# Fitting a nanobody to an HPt domain

The site on this histidine-containing phosphotransfer (HPt) domain protein from Oligoflexales posed a mixed chemical problem. Its helices offered leucine, isoleucine and phenylalanine side chains to cover, but charged groups lay close by, and these are costly to bury without a partner. Nothing was tested at the bench: all structures and effects on binding were predicted by a model.

Target sequence: MSVAVRKEQFEDHPILDAAKLQSIKDLADGDDEFFSELTDLFFERAPLLLGEMQSSLSEADAGKFERSSHALKGTSGNLGAMKMMKICEELETMGRNNSLDGAQDLLDELQQIYPLTEKELKDHWL

Starting nanobody: QVQLQESGGGLVQAGGSLRLSCAASGSTFNIFYMGWYRQAPGKQREFVAISLDEFTTAAGSVKGRFTISRDNAKNTVYLQMNSLEPEDTAVYYCNVEVGGREYWGQGTQVTVSA

Numbering runs sequentially along each chain, not by an antibody scheme. Every edit was to the nanobody and was made on the running best.

## CDR2 and the helical face

Round 1 made L52M in CDR2, where the leucine had rested on target F34. Per the model, the edit probably enhanced recognition of the target, and it was kept. M52 lay against target L38, and the backbone of binder G60 gained a hydrogen bond to target D31. Methionine's flexible chain may have reached further into the nonpolar patch.

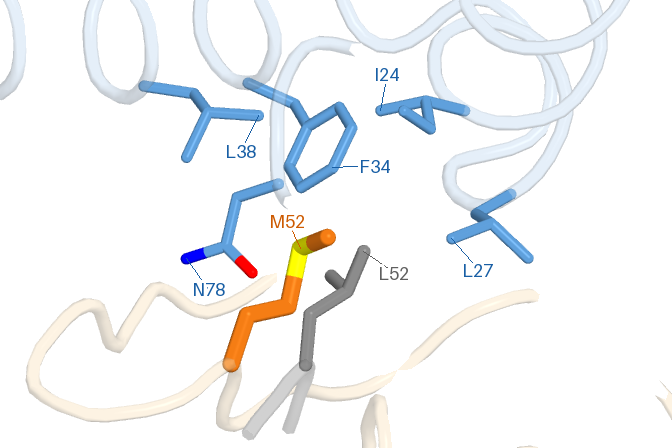
L52M near target I24, L27, F34, L38 and N78, with the old side chain gray, the new one orange and target residues blue. Dashes in these pictures mark polar contacts in a single prediction; the text goes by what most predictions agree on, which may be fewer bonds.

Round 2 tried T57R, replacing a threonine that touched target F34 and hydrogen-bonded to E37. With it in place, the binder was predicted to roughly match the running best, which stayed unchanged. R57 formed salt bridges with target D31, E33 and E37, but the bond from binder G60 and a salt bridge from binder K63 disappeared, perhaps cancelling the gain.

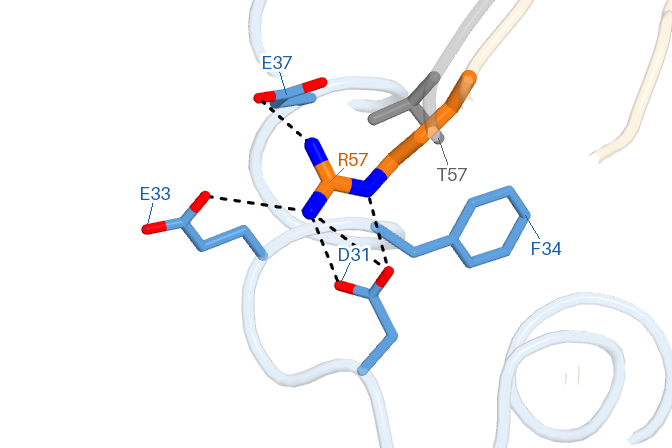
T57R beside target D31, E33, F34 and E37.

Round 3 combined F32P/D53N/F55S. In CDR1, F32 had contacted target K20, I24 and N78. D53 had grazed target G74 and N78, and F55 had covered F34, E37, L38 and L41. This binder was modelled to engage the target far less tightly than the running best and was dropped. No reliable pose emerged, so losing the aromatic rings was only a possible cause.

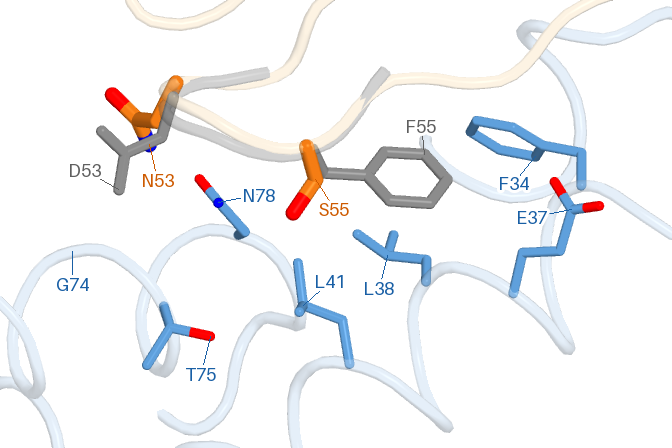
F55S and D53N laid onto the earlier pose, near target F34, E37, L38, L41 and N78.

Round 4 made M52N, changing the residue that leaned on target L38. Per the model, this probably impaired recognition severely, and M52 stayed. The binder could not be placed with confidence. A polar amide plausibly suited these oily surroundings poorly, with little nearby to replace its hydrogen bonds to water.

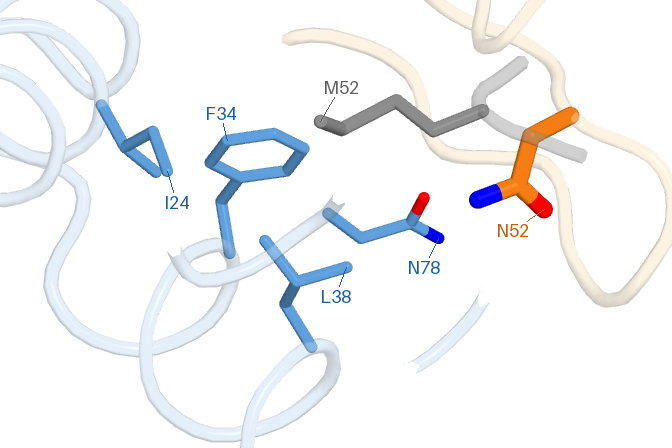
M52N among target I24, F34, L38 and N78.

Round 5 tried M52A/D53E/A58D. M52 had touched target L38, D53 had skimmed G74 and N78, and A58 had no lasting partner. With these edits, the binder was predicted to underperform the running best by a wide margin and was discarded. Added negative charge near an acidic surface may have hurt, but without a dependable pose the cause remained open.

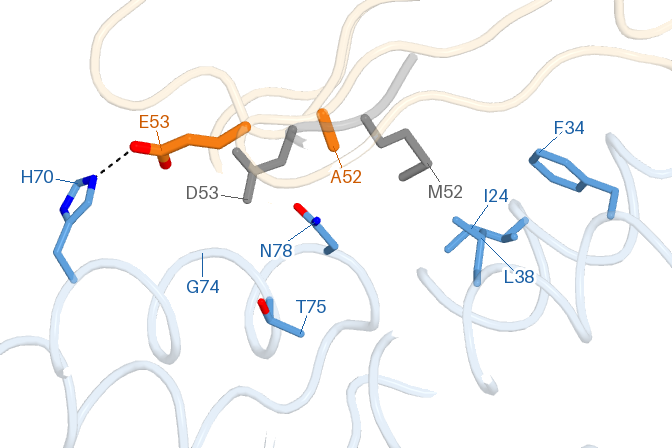
D53E and M52A near target I24, F34, L38, G74 and N78.

Round 6 introduced F32Y/D53M/F55Y, altering the rings that faced target I24 and F34 and the aspartate near N78. The variant was expected to bind far less tightly than the running best and was set aside. Again no trustworthy pose was found. Burying tyrosine hydroxyls could have been costly, though D53M could equally have been responsible.

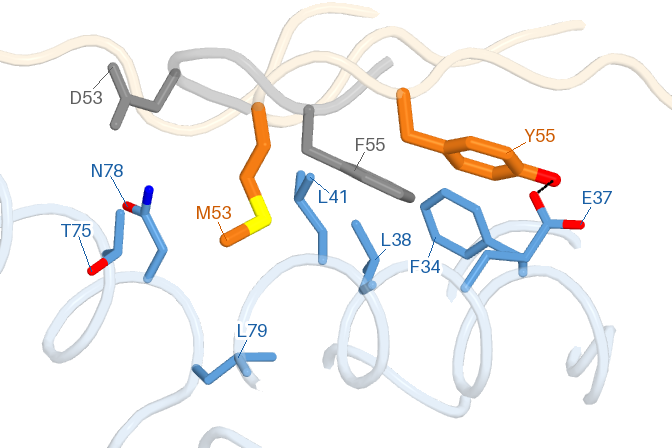
F55Y and D53M beside target F34, E37, L38, L41 and N78.

## CDR1 and the L27 loop

Round 7 made Y33I, replacing a tyrosine that sat against target L27. Per the model, it probably impaired recognition, so Y33 remained. The pose shifted, I33 met target N78, and binder Y37 and F47 lost contacts with the target's L27–D29 loop. New salt bridges to target K20 and R45 did not compensate. The shorter, branched side chain may have supported this edge less well.

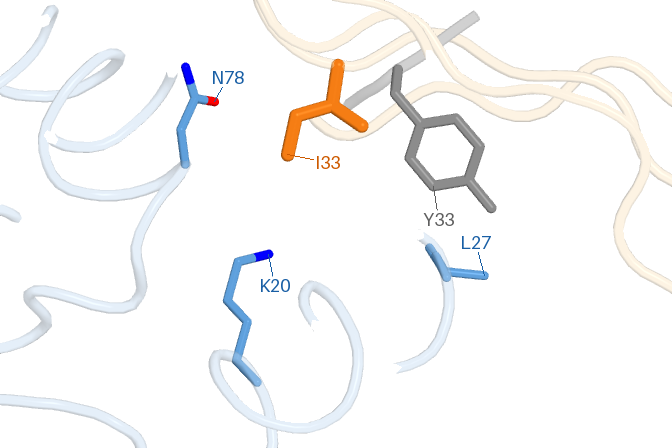
Y33I with target K20, L27 and N78.

## The F34 patch and the CDR3 flank

Round 8 tested F55S alone, removing the ring that spanned target F34, E37, L38 and L41. With serine in place, the binder was predicted to roughly match the running best, and the edit was not adopted. S55 touched only F34, but in a shifted pose binder D53 reached target L41 and R45, possibly making up the loss. F55S alone therefore could not explain round 3.

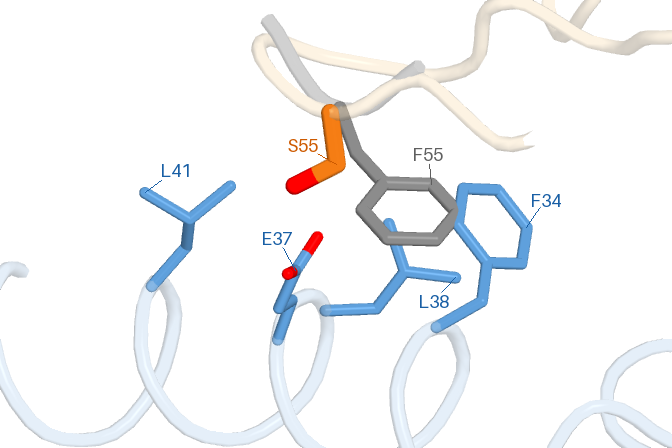
F55S near target F34, E37, L38 and L41, with the old binder laid onto the new pose.

Round 9 paired F55L/G100L, changing that same ring and a CDR3 glycine with no stable contact. The binder bearing them was modelled to engage the target more tightly and became the running best. L55 kept the ring's partners, while L100 reached target M82 and M85. The pose moved, giving up some contacts with the L27 loop but pairing binder D53 with target R45 and binder E97 with target K20. Extra nonpolar coverage may have helped, though neither edit was tested alone.

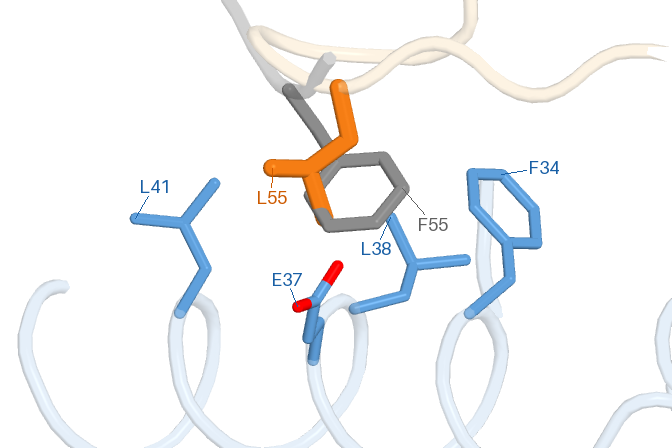
F55L against target F34, E37, L38 and L41.

## CDR2 and the charged rim

Round 10 made M52A/T56S/T57R. By then M52 contacted target I24, L38 and N78, while T57 rested on F34 and T56 only brushed it. Per the model, the set probably enhanced recognition, and it was carried forward. A52 touched target F34, S56 stayed peripheral, and R57 lay along A28 and F34, forming salt bridges with D31 and E37. As the pose shifted, binder F32 took over methionine's former partners, suggesting that alanine had made room. Neither M52A nor T57R had yielded a gain earlier, so context apparently mattered.

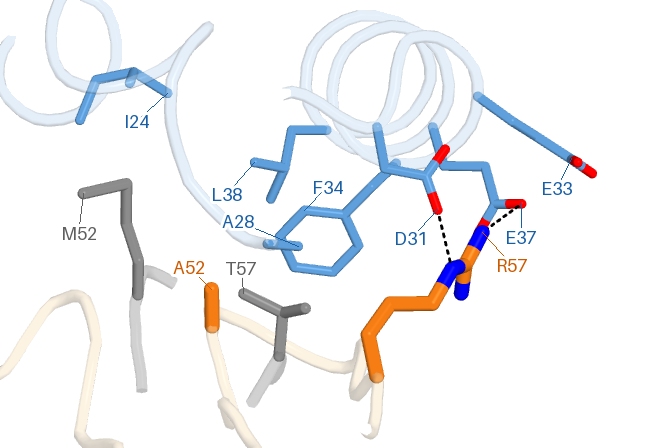
T57R and M52A near target I24, A28, D31, F34, E37 and L38.

Round 11 tried F29D/D53Q. F29 in CDR1 had no steady partner, while D53 touched target L41 and paired with R45. With both edits, the binder was predicted to outperform the running best, and both were kept. D29 hydrogen-bonded to target H70, and Q53 stayed on L41 without the salt bridge. The new polar contact may have outweighed that loss, but the edits were not separated.

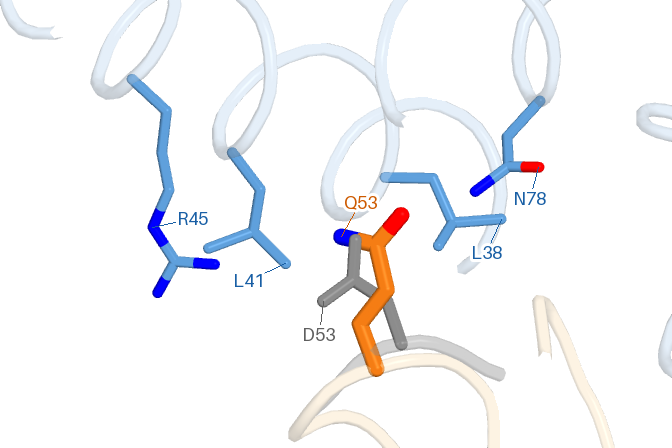
D53Q beside target L38, L41, R45 and N78.

Round 12 made S56N/R57Q. S56 had grazed target F34, and R57 had bridged to D31 and E37. This binder was expected to engage the target about as tightly as the running best, which was retained. N56 remained marginal, while Q57 kept the packing on target A28 and F34 and hydrogen-bonded to D31. A long polar side chain seemed sufficient, even without charge.

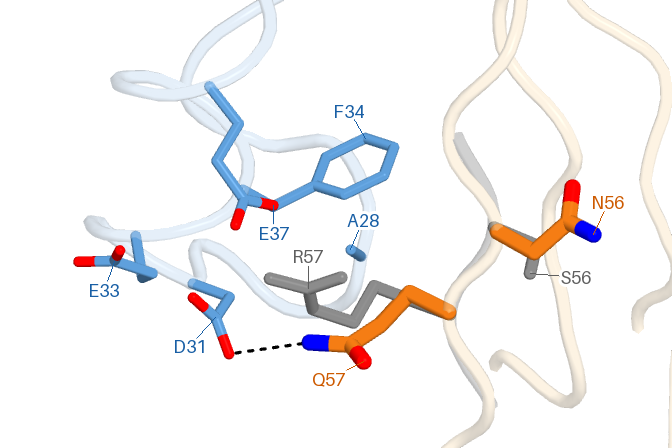
R57Q and S56N near target A28, D31, E33, F34 and E37.

## Around N78, I24 and the edges of the site

Round 13 combined N30L/Y33E/L100M. N30 had touched target G74 and hydrogen-bonded to N78, Y33 had rested on L27, and L100 on G77 and M85. Per the model, the set probably impaired recognition greatly, and it was rejected. L30 moved to target K73, E33 paired with K20, and M100 touched K20 and M82, while binder F32 lost target L38. The new salt bridge apparently could not replace the lost packing and hydrogen bond.

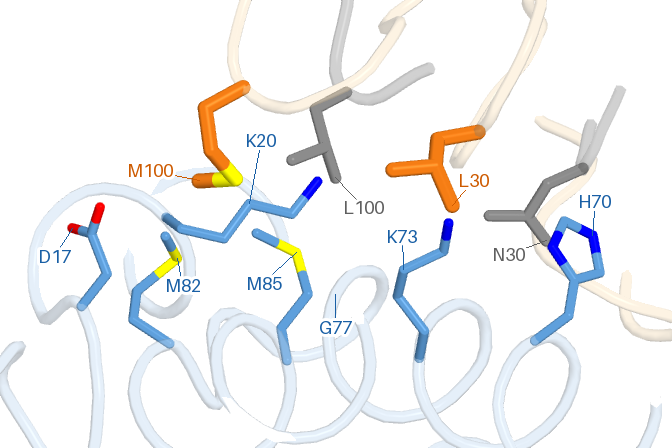
L100M and N30L near target K20, K73, G77, M82 and M85.

Round 14 tried S56L, at the serine that skirted target F34. With leucine there, the binder was predicted to roughly match the running best, and S56 stayed. L56 found no consistent partner, so its added bulk probably had nothing to cover.

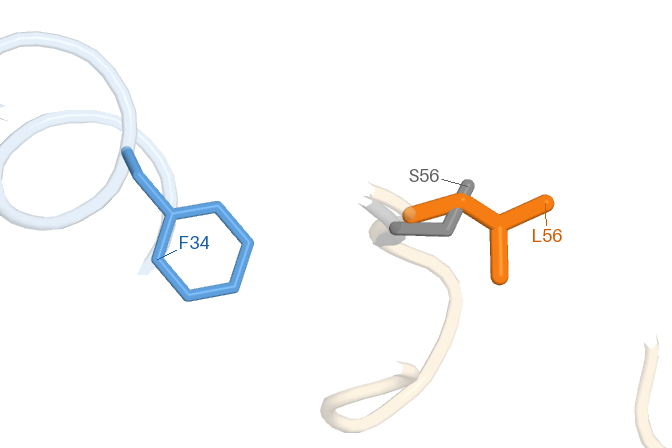
S56L near target F34.

Round 15 made D29F/Y33W/A58Y. Binder D29 had bonded to target H70, Y33 had touched L27, and A58 had no regular contact. The variant was modelled to engage the target much less tightly than the running best and was dropped. F29 lay on target H70, Y58 found no partner, and W33 reached I24 and L38, while binder F32 lost I24. Tryptophan may have crowded its neighbour, though the lost hydrogen bond could also have mattered.

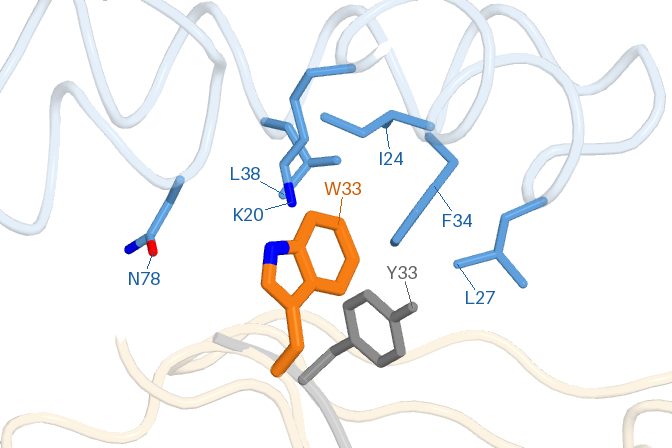
Y33W among target K20, I24, L27, F34, L38 and N78.

Round 16 tried F32I/Y33D/I50T. F32 had covered target I24, L38 and N78, Y33 had touched L27, and I50 had contacted L27 and F34. Per the model, these edits probably impaired recognition severely, and they were discarded. No credible pose remained. Smaller or more polar residues may have left the hydrophobic centre uncovered, though no single edit could be blamed.

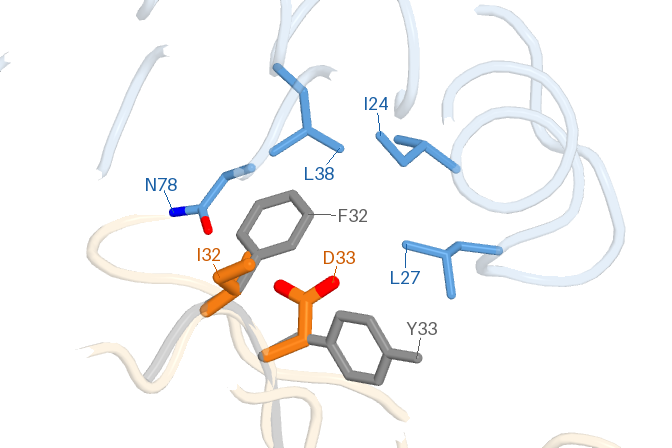
F32I and Y33D laid onto the earlier pose, near target I24, L27, L38 and N78.

## The whole interface

The best design came from round 11 and carried F29D/L52A/D53Q/F55L/T56S/T57R/G100L relative to the start. It was predicted to bind far better than the starting nanobody, with a confidently modelled interface.

Final nanobody: QVQLQESGGGLVQAGGSLRLSCAASGSTDNIFYMGWYRQAPGKQREFVAISAQELSRAAGSVKGRFTISRDNAKNTVYLQMNSLEPEDTAVYYCNVEVGLREYWGQGTQVTVSA

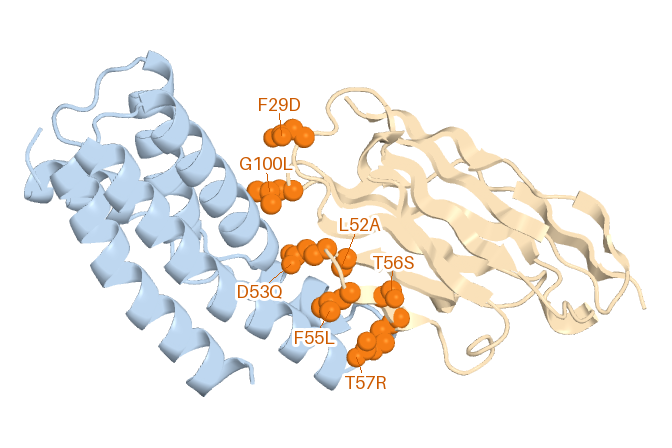
The final complex, with the target pale blue, the binder pale orange and side chains that differ from the start as orange spheres.

The predictions favored nonpolar cover over target I24, L27, F34, L38 and L41, supplied mainly by binder F32, Y33, I50 and L55, with L100 extending onto target G77 and M85. Position 52 suited methionine or, alongside other edits, alanine, while position 56 mattered little.

Around that centre, they favored matched polar partners: binder D29 for target H70, N30 for N78, E54 for R45, E97 for K20, and arginine or glutamine at 57 for D31. They argued against asparagine at 52 and against replacing binder Y33. Changes to binder F32 also looked risky, although these were only tried in combination. Extra salt bridges alone did not reliably improve predicted binding.